# Minibinder design review: a staphylococcal YozE family protein

The surface that the binder covered on this Staphylococcus YozE family protein combined helices and loops, with many acidic side chains beside a cluster of aromatic ones. The binder was a helical miniprotein of 94 residues. Nothing here was measured; every structure and outcome was predicted.

Target: MSFYDYILNYIEDDDKFGDLAKDIEQDNYFSINETNIDKLKEYFDSEIDSDYIKEVAFESLDYYSEGKWI

Starting binder: SRSERIREFYRRLMEAFHEALKRGGDYEAVLRAAYRELGGEPSFQEFYLNRFRQIAAALGRLSPEERRAFEERAERDGFRAAVRELMREARAAQ

The predicted pose of the binder on its target:
């Protein structure tokens, strides 16, 4: 399962993870098939300006890497 | 779109889960059958089942009062929305 598919399960949530999912859905440059955690971290480091949103993204990746639902 | 397909896929699994819980049978067997019928990738089946196991465990931990609140939310907002709130609350309690 790609991270894109994973995070979109939260898109209807009214919280920080739902907000992240909406941002990722609208990002036409996001690699929708990517599963490599290091590449995802590199992408988030380079493309997210907000420290808050970046922390949400990294928290989501931690859950994803462990095979856990948020 | 891919987003729409993912949302519909999860929605259909949630419906199968809800129906299995109402019947009181083996929800895992029902979900495995639904997963295959919906064309889910075999390698991801346990990942989705782990979600529903977590939901079932959270439901099993509810007090009678919490269960009543859950059922009221499910009636008002739908089962899927009530489950989202349940799991948000369960995460916050950790």
């Amino acid at each position: 399962m790609s991270f894109y598919d994973y995070i979109l399960n939260y898109i209807e949530d009214d919280d920080k993870f739902g907000d992240l999912a909406k941002d990722i859905e609208q990002d036409n440059y996001f690699s929708i098939n990517e599963t490599n955690i290091d590449k995802l971290k590199e992408y988030f480091d380079s493309e997210i300006d907000s420290d808050y949103i970046k922390e949400v993204a990294f928290e989501s990746l931690d859950y994803y890497s462990e095979g856990k639902w948020i | 779109s891919r987003s729409e397909r993912i949302r519909e896929f999860y929605r259909r699994l949630m419906e199968a889960f809800h129906e299995a819980l109402k019947r009181g049978g083996d929800y895992e067997a029902v979900l495995r059958a639904a997963y295959r019928e919906l064309g889910g990738e075999p390698s991801f089946q346990e990942f989705y089942l782990n979600r529903f196991r977590q939901i079932a465990a959270a439901l099993g931990r509810l007090s009678p009062e919490e269960r009543r609140a859950f059922e009221e939310r499910a009636e008002r907002d739908g089962f899927r929305a009530a489950v989202r709130e349940l799991m948000r609350e369960a995460r916050a309690a950790q």

Each step mutated the reference, meaning the best binder so far.

## Step 1: arginine in place of Glu46

Glu46, on binder helix 3, had no steady target contact. Given arginine there, the variant was expected to equal the reference in binding and was not kept. Its placement was too uncertain to interpret.

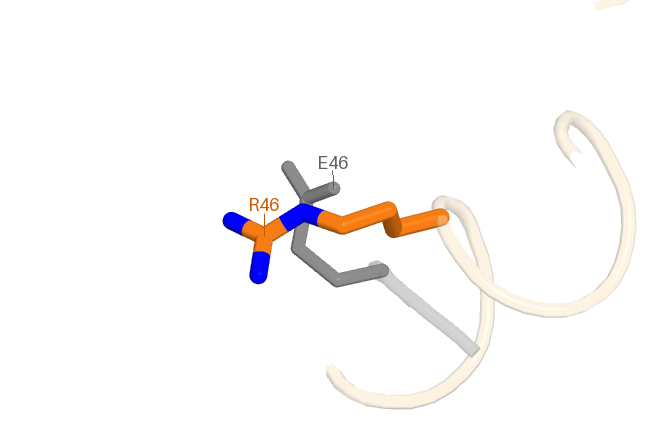
Arginine (orange) in place of Glu46 (gray), with no target residue (blue in other close-ups) near enough to draw. The close-ups each come from a single predicted structure, whose polar contacts are dashed; the text goes by what most predictions agree on, which may be fewer bonds.

## Step 2: isoleucine in place of Arg2, asparagine in place of Phe47, leucine in place of Arg91

Arg2 (helix 1) and Arg91 (helix 5) formed salt bridges with target Asp5 and Asp15, respectively. Binder Phe47 (helix 3) lay against target Met1, Tyr6, Gly67 and Trp69. The variant's predicted grip was looser than before. No reliable pose emerged, but lost charge pairing or aromatic packing could have been responsible.

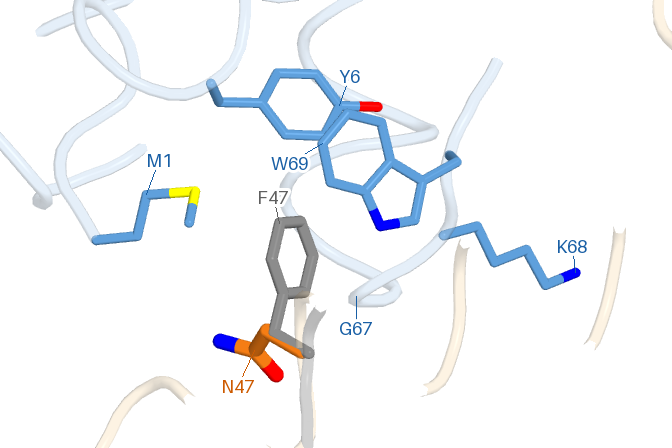
Asparagine in place of Phe47, overlaid on the earlier pose near target Met1, Tyr6 and Trp69.

## Step 3: alanine in place of Val30, glutamine in place of Phe44, aspartate in place of Arg84

Val30 (helix 2) had no steady partner, Phe44 (helix 3) touched target Met1, and Arg84 (helix 5) paired with target Glu12 and Asp13. Honestly, the mutant looked like a wash in the prediction, and the reference stayed. In an altered pose, binder Gln44 still met target Met1 while position 84 lost contact, suggesting that its salt bridges were dispensable.

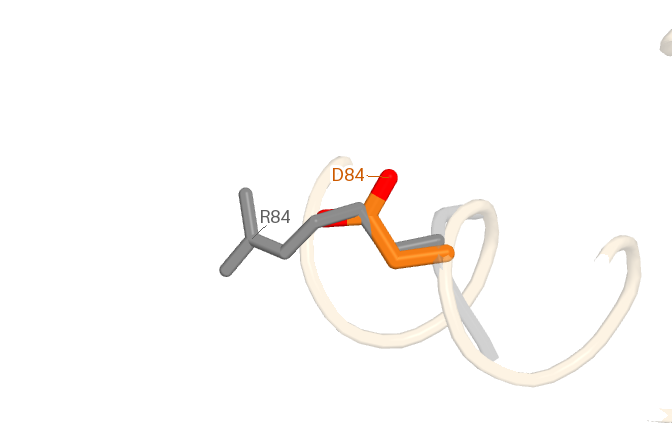
Aspartate in place of Arg84, with the old binder overlaid on the new pose and no target residue in range.

## Step 4: phenylalanine in place of Arg7, tyrosine in place of Phe47, glutamate in place of Arg91

Arg7 (helix 1) paired with target Glu25, Phe47 sat against the target's aromatic cluster, and Arg91 paired with target Asp15. By the model's reckoning, the variant was a weaker binder than the reference. Its pose was unresolved, though losing two positive charges and adding a negative one plausibly suited this acidic surface poorly.

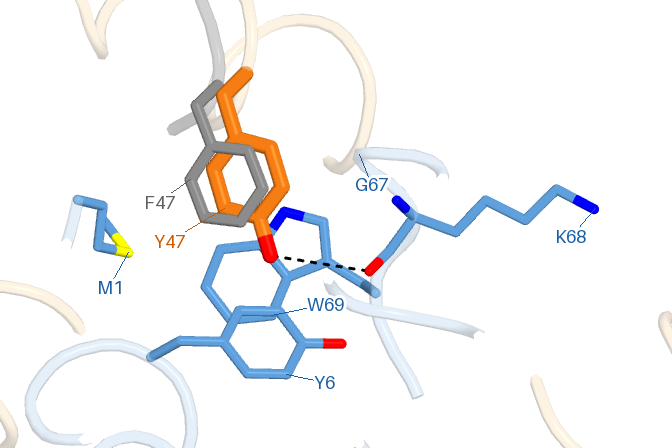
Tyrosine in place of Phe47, near target Met1, Tyr6 and Trp69.

## Step 5: leucine in place of Arg2

Besides pairing with target Asp5, Arg2 hydrogen-bonded to target Asn33 and rested on target Tyr4 and Ile32. In silico, affinity declined relative to the reference. The binder could not be placed reliably. Leucine offered only nonpolar packing, so arginine's charged tip probably mattered.

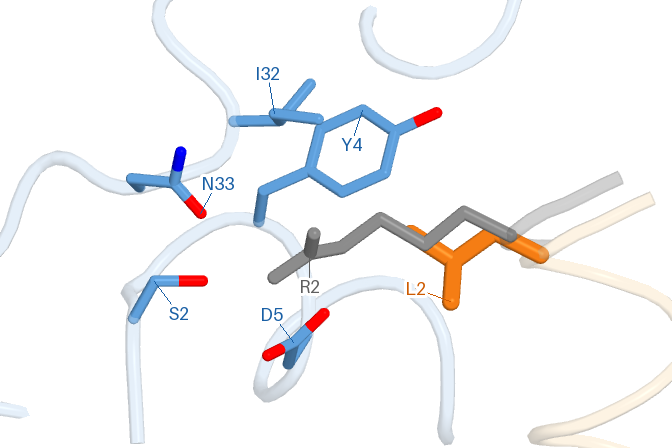
Leucine in place of Arg2, near target Tyr4, Asp5, Ile32 and Asn33.

## Step 6: aspartate in place of Phe44, tyrosine in place of Arg51, alanine in place of Arg84

On helix 3, Phe44 touched target Met1 and Arg51 touched target Trp69, while Arg84 on helix 5 bridged to target Glu12 and Asp13. Given these mutations, the variant was expected to surpass the reference in binding, and all three were carried forward.

Binder Asp44 kept the contact with target Met1 and added a hydrogen bond to its backbone, Tyr51 lay on target Trp69, and Ala84 only grazed target Asp13. Binder Arg80 gained a hydrogen bond to the backbone of target Asn9. A carboxylate may have suited the target's amino terminus, but no mutation could be credited individually.

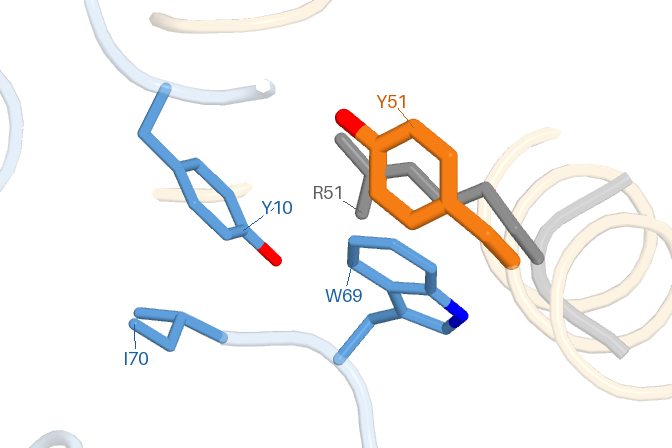
Tyrosine in place of Arg51, near target Tyr10, Trp69 and Ile70.

## Step 7: phenylalanine in place of Arg7

Arg7 leaned on target Ile11 while pairing with target Glu25. The variant's modelled grip was looser than before. The ring touched target Ile11 and Glu12 but could form no salt bridge, and binder Arg2 lost its hydrogen bonds to target Ile32 and Asn33. Packing apparently could not replace these polar links.

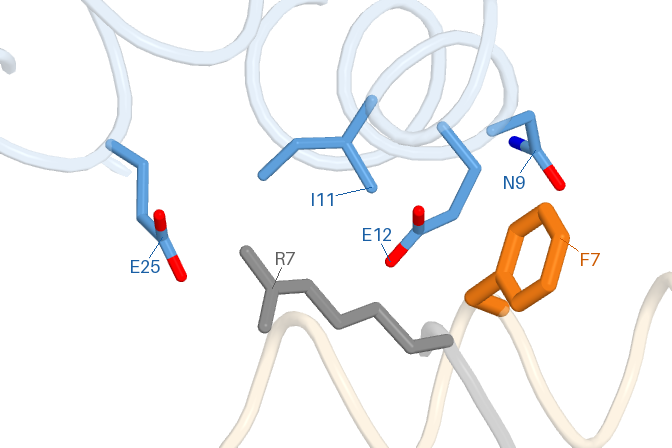
Phenylalanine in place of Arg7, near target Ile11, Glu12 and Glu25.

## Step 8: glycine in place of Asp44

Asp44 held target Met1 through packing and a backbone hydrogen bond. Frankly, the mutant looked like a large step backward in the prediction. No dependable pose was found. Phenylalanine, glutamine and aspartate had all reached target Met1, whereas glycine had no side chain to offer and may also have destabilized helix 3.

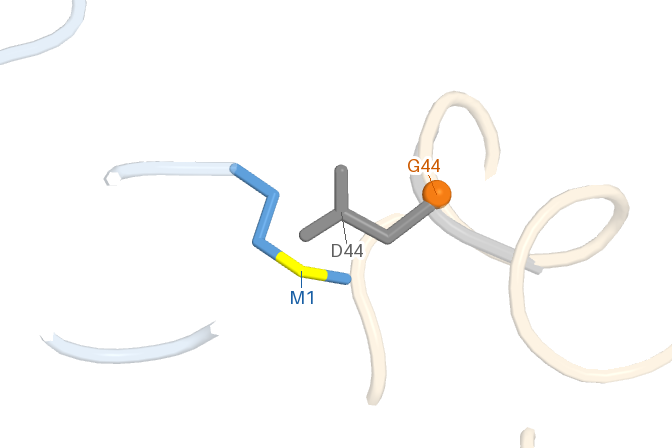
Glycine in place of Asp44, overlaid on the earlier pose beside target Met1.

## Step 9: methionine in place of Ser3, lysine in place of Arg7, alanine in place of Gln54

Ser3 and Arg7 on helix 1 both engaged target Glu25, while Gln54 on helix 3 brushed target Trp69. By the model's reckoning, the variant bound more weakly than the reference. Its contacts were uncertain, but disrupted hydrogen bonding around target Glu25 was one possible cause, even with lysine preserving the charge.

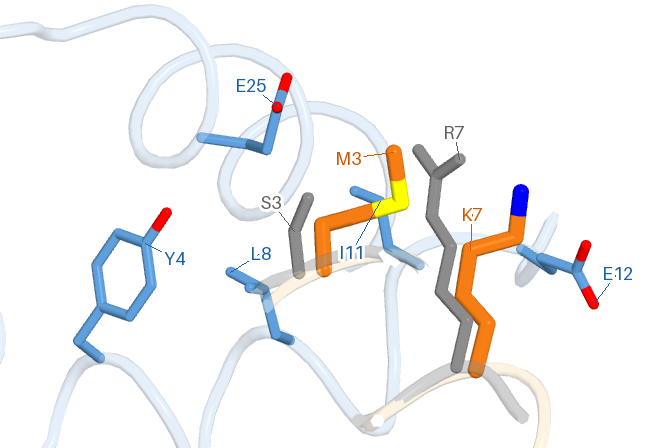
Methionine in place of Ser3 and lysine in place of Arg7, near target Leu8, Ile11 and Glu25.

## Step 10: phenylalanine in place of Arg2, leucine in place of Arg11, asparagine in place of Arg80

Arg2 held its network around target Asp5, and Arg11 (helix 1) had no steady contact. Arg80 (helix 5) bonded to target Glu12 and the backbone of target Asn9. In silico, affinity declined steeply. No trustworthy pose resulted, but removing three arginines likely cost both specific bonds and general attraction to the acidic target.

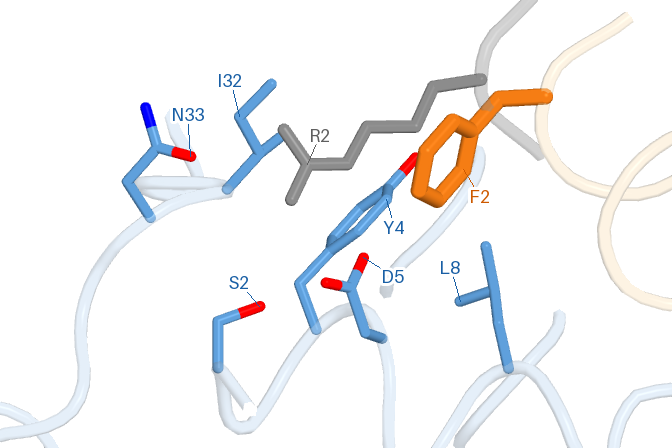
Phenylalanine in place of Arg2, near target Tyr4, Asp5, Ile32 and Asn33.

## Step 11: aspartate in place of Arg91

In this reference, Arg91 lay against target Ile70 and hydrogen-bonded to its backbone. Given aspartate, the variant was expected to fall far short of the reference in binding. Its placement was unclear. The short acid probably could not reproduce that bond and may have been repelled by target Asp15.

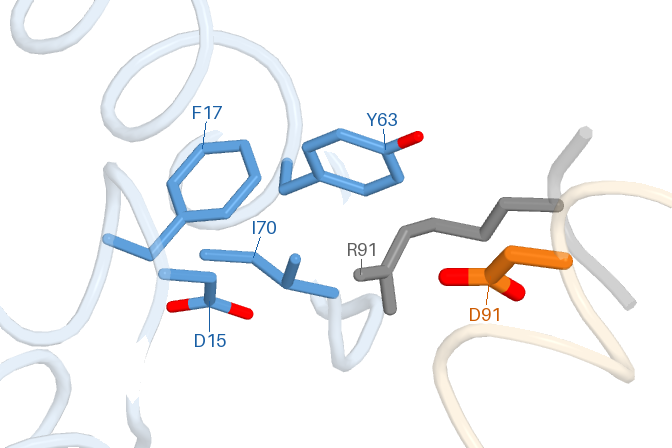
Aspartate in place of Arg91, near target Asp15, Phe17, Tyr63 and Ile70.

## Step 12: methionine in place of Arg2 and Ser3, glutamine in place of Tyr51

Arg2 and Ser3 made polar links to target Asp5 and Glu25, respectively, and Tyr51 covered target Trp69. The computed grip was looser than before. Without a settled pose, the loss of polar links could not be separated from the loss of the ring.

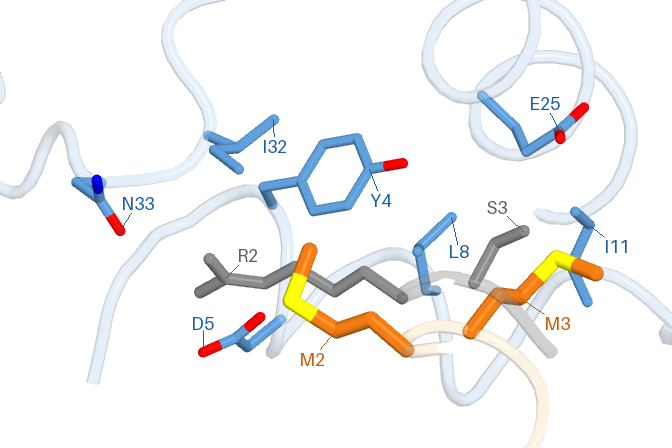
Methionine in place of Arg2 and Ser3, near target Tyr4, Asp5, Glu25 and Asn33.

## Step 13: phenylalanine in place of Tyr10

The binder's Tyr10, on helix 1, rested on target Asn9. Honestly, the mutant looked like a large predicted improvement, and it became the reference. Phe10 kept that contact, while binder Ile6, Arg7 and Tyr51 gained packing on target Asn9, Glu12 and Tyr10, respectively. Binder Arg88 lost its salt bridge to target Asp15. Shedding a hydroxyl with no target partner may have let this particular interface settle closer.

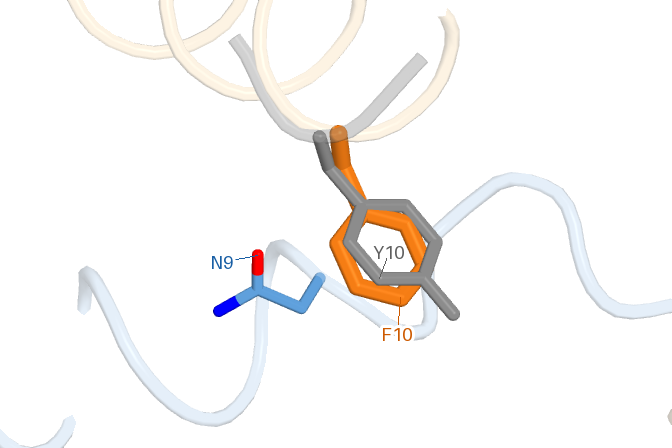
Phenylalanine in place of binder Tyr10, beside target Asn9.

## Step 14: tyrosine in place of Phe10, leucine in place of Tyr51, glutamate in place of Asp77

Phe10 touched target Asn9, Tyr51 touched target Tyr10 and Trp69, and Asp77 (helix 4) had no steady contact. By the model's reckoning, the variant was a stronger binder, and all three mutations were kept.

The restored binder Tyr10 now hydrogen-bonded to the backbone of target Asp5 and lay along target Asp5, Leu8 and Asn9. Binder Leu51 touched target Trp69, newly joined by binder Met14, while Glu77 made no steady contact. Binder Gln54 gained a bond to the backbone of target Gly67. The smaller leucine may have allowed a shift in fit, though its effect was not isolated.

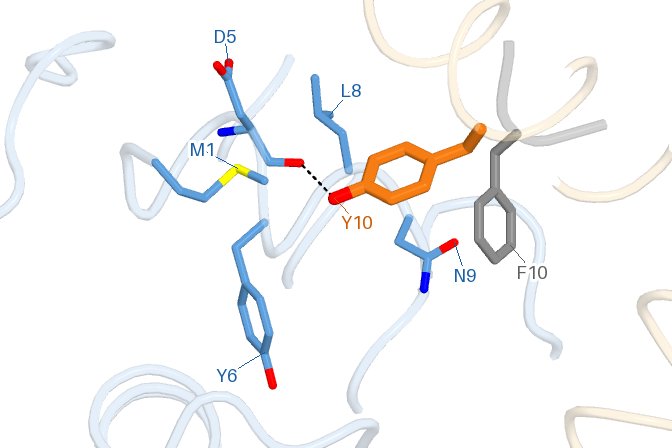
Tyrosine in place of Phe10, near target Asp5, Leu8 and Asn9.

## Step 15: threonine in place of Ser3

Ser3 hydrogen-bonded to target Glu25. In silico, affinity declined relative to the reference. Thr3 touched target Leu8 and Glu25 but bonded to target Tyr4 instead, and binder Tyr10 lost its packing on target Asp5. The added methyl group probably turned the hydroxyl away from its charged partner.

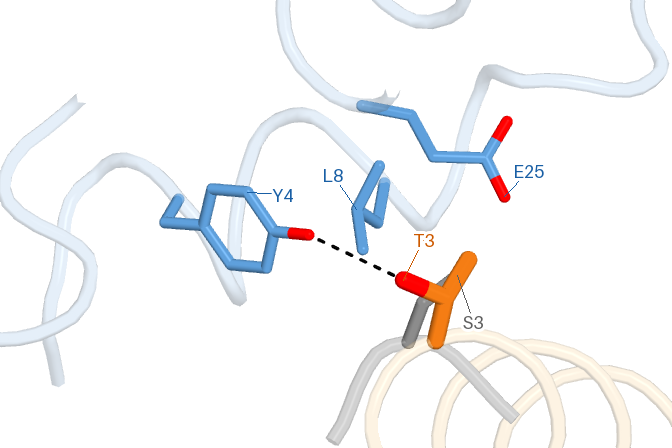
Threonine in place of Ser3, near target Tyr4, Leu8 and Glu25.

## Step 16: tyrosine in place of Phe47, arginine in place of Gln54, lysine in place of Arg80

Phe47 nestled among target Met1, Tyr6, Tyr64 and Gly67. Gln54 bonded to the backbone of target Gly67 and Trp69, and Arg80 engaged target Asn9, Asp13 and Trp69. Given these mutations, the variant was expected to fall far short of the reference in binding. Its pose was unreliable, leaving a crowded hydroxyl and broken backbone bonds as possible explanations.

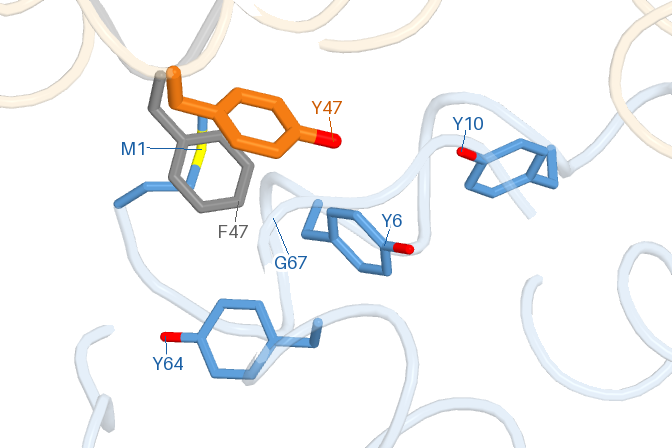
Tyrosine in place of Phe47, overlaid on the earlier pose near target Met1, Tyr6, Tyr64 and Gly67.

## Step 17: phenylalanine in place of Tyr10

Binder Tyr10 bonded to the backbone of target Asp5 and also touched target Leu8 and Asn9. The variant's predicted grip was looser than before. Phe10 lay on target Asn9 and Trp69 without that bond, binder Arg2 lost its bond to target Asn33, and binder Arg7 its salt bridge to target Glu12. Unlike in step 13, the deleted hydroxyl apparently had a partner, which could explain the opposite result.

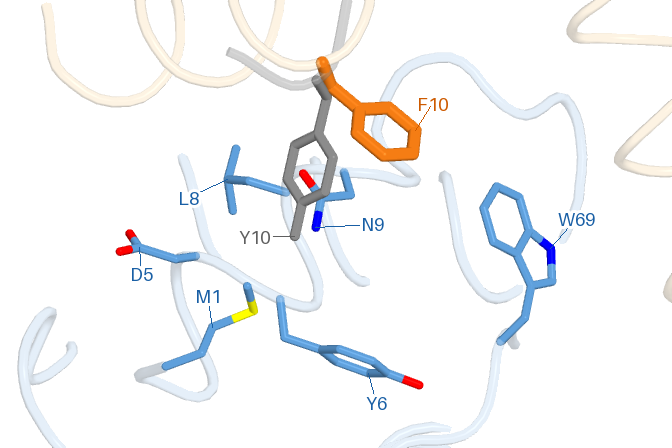
Phenylalanine in place of binder Tyr10, near target Asp5, Asn9 and Trp69.

## The resulting design

The best design came from step 14 and was predicted to bind far better than the start. It carried aspartate in place of Phe44, leucine in place of Arg51, glutamate in place of Asp77 and alanine in place of Arg84.

Final binder: SRSERIREFYRRLMEAFHEALKRGGDYEAVLRAAYRELGGEPSDQEFYLNLFRQIAAALGRLSPEERRAFEERAEREGFRAAVAELMREARAAQ

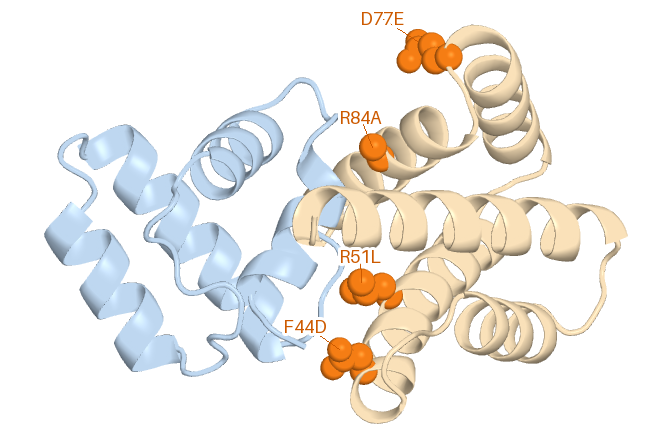
The final complex, with the target pale blue, the binder pale orange and side chains that differ from the start as orange spheres.

## What the target wanted from a binder

On binder helix 1, the predictions favored arginines at 2 and 7 and a small serine at 3, facing target Asp5, Glu12 and Glu25. Position 10 depended on context, with tyrosine preferred when it could hydrogen-bond to the target and phenylalanine when it did not.

On helix 3, the favored combination was aspartate at 44 against target Met1, phenylalanine at 47 in the aromatic cluster, leucine at 51 on target Trp69 and glutamine at 54 along the neighboring backbone. On helix 5, arginines at 80 and 91 bonded to the target's backbone, whereas the one at 84 appeared expendable. Evidence for positions 47, 51, 54, 80 and 84 came only from combined mutations.

The predictions argued against hydrophobic replacements at 2 or 7, threonine at 3, glycine at 44 and an acid at 91.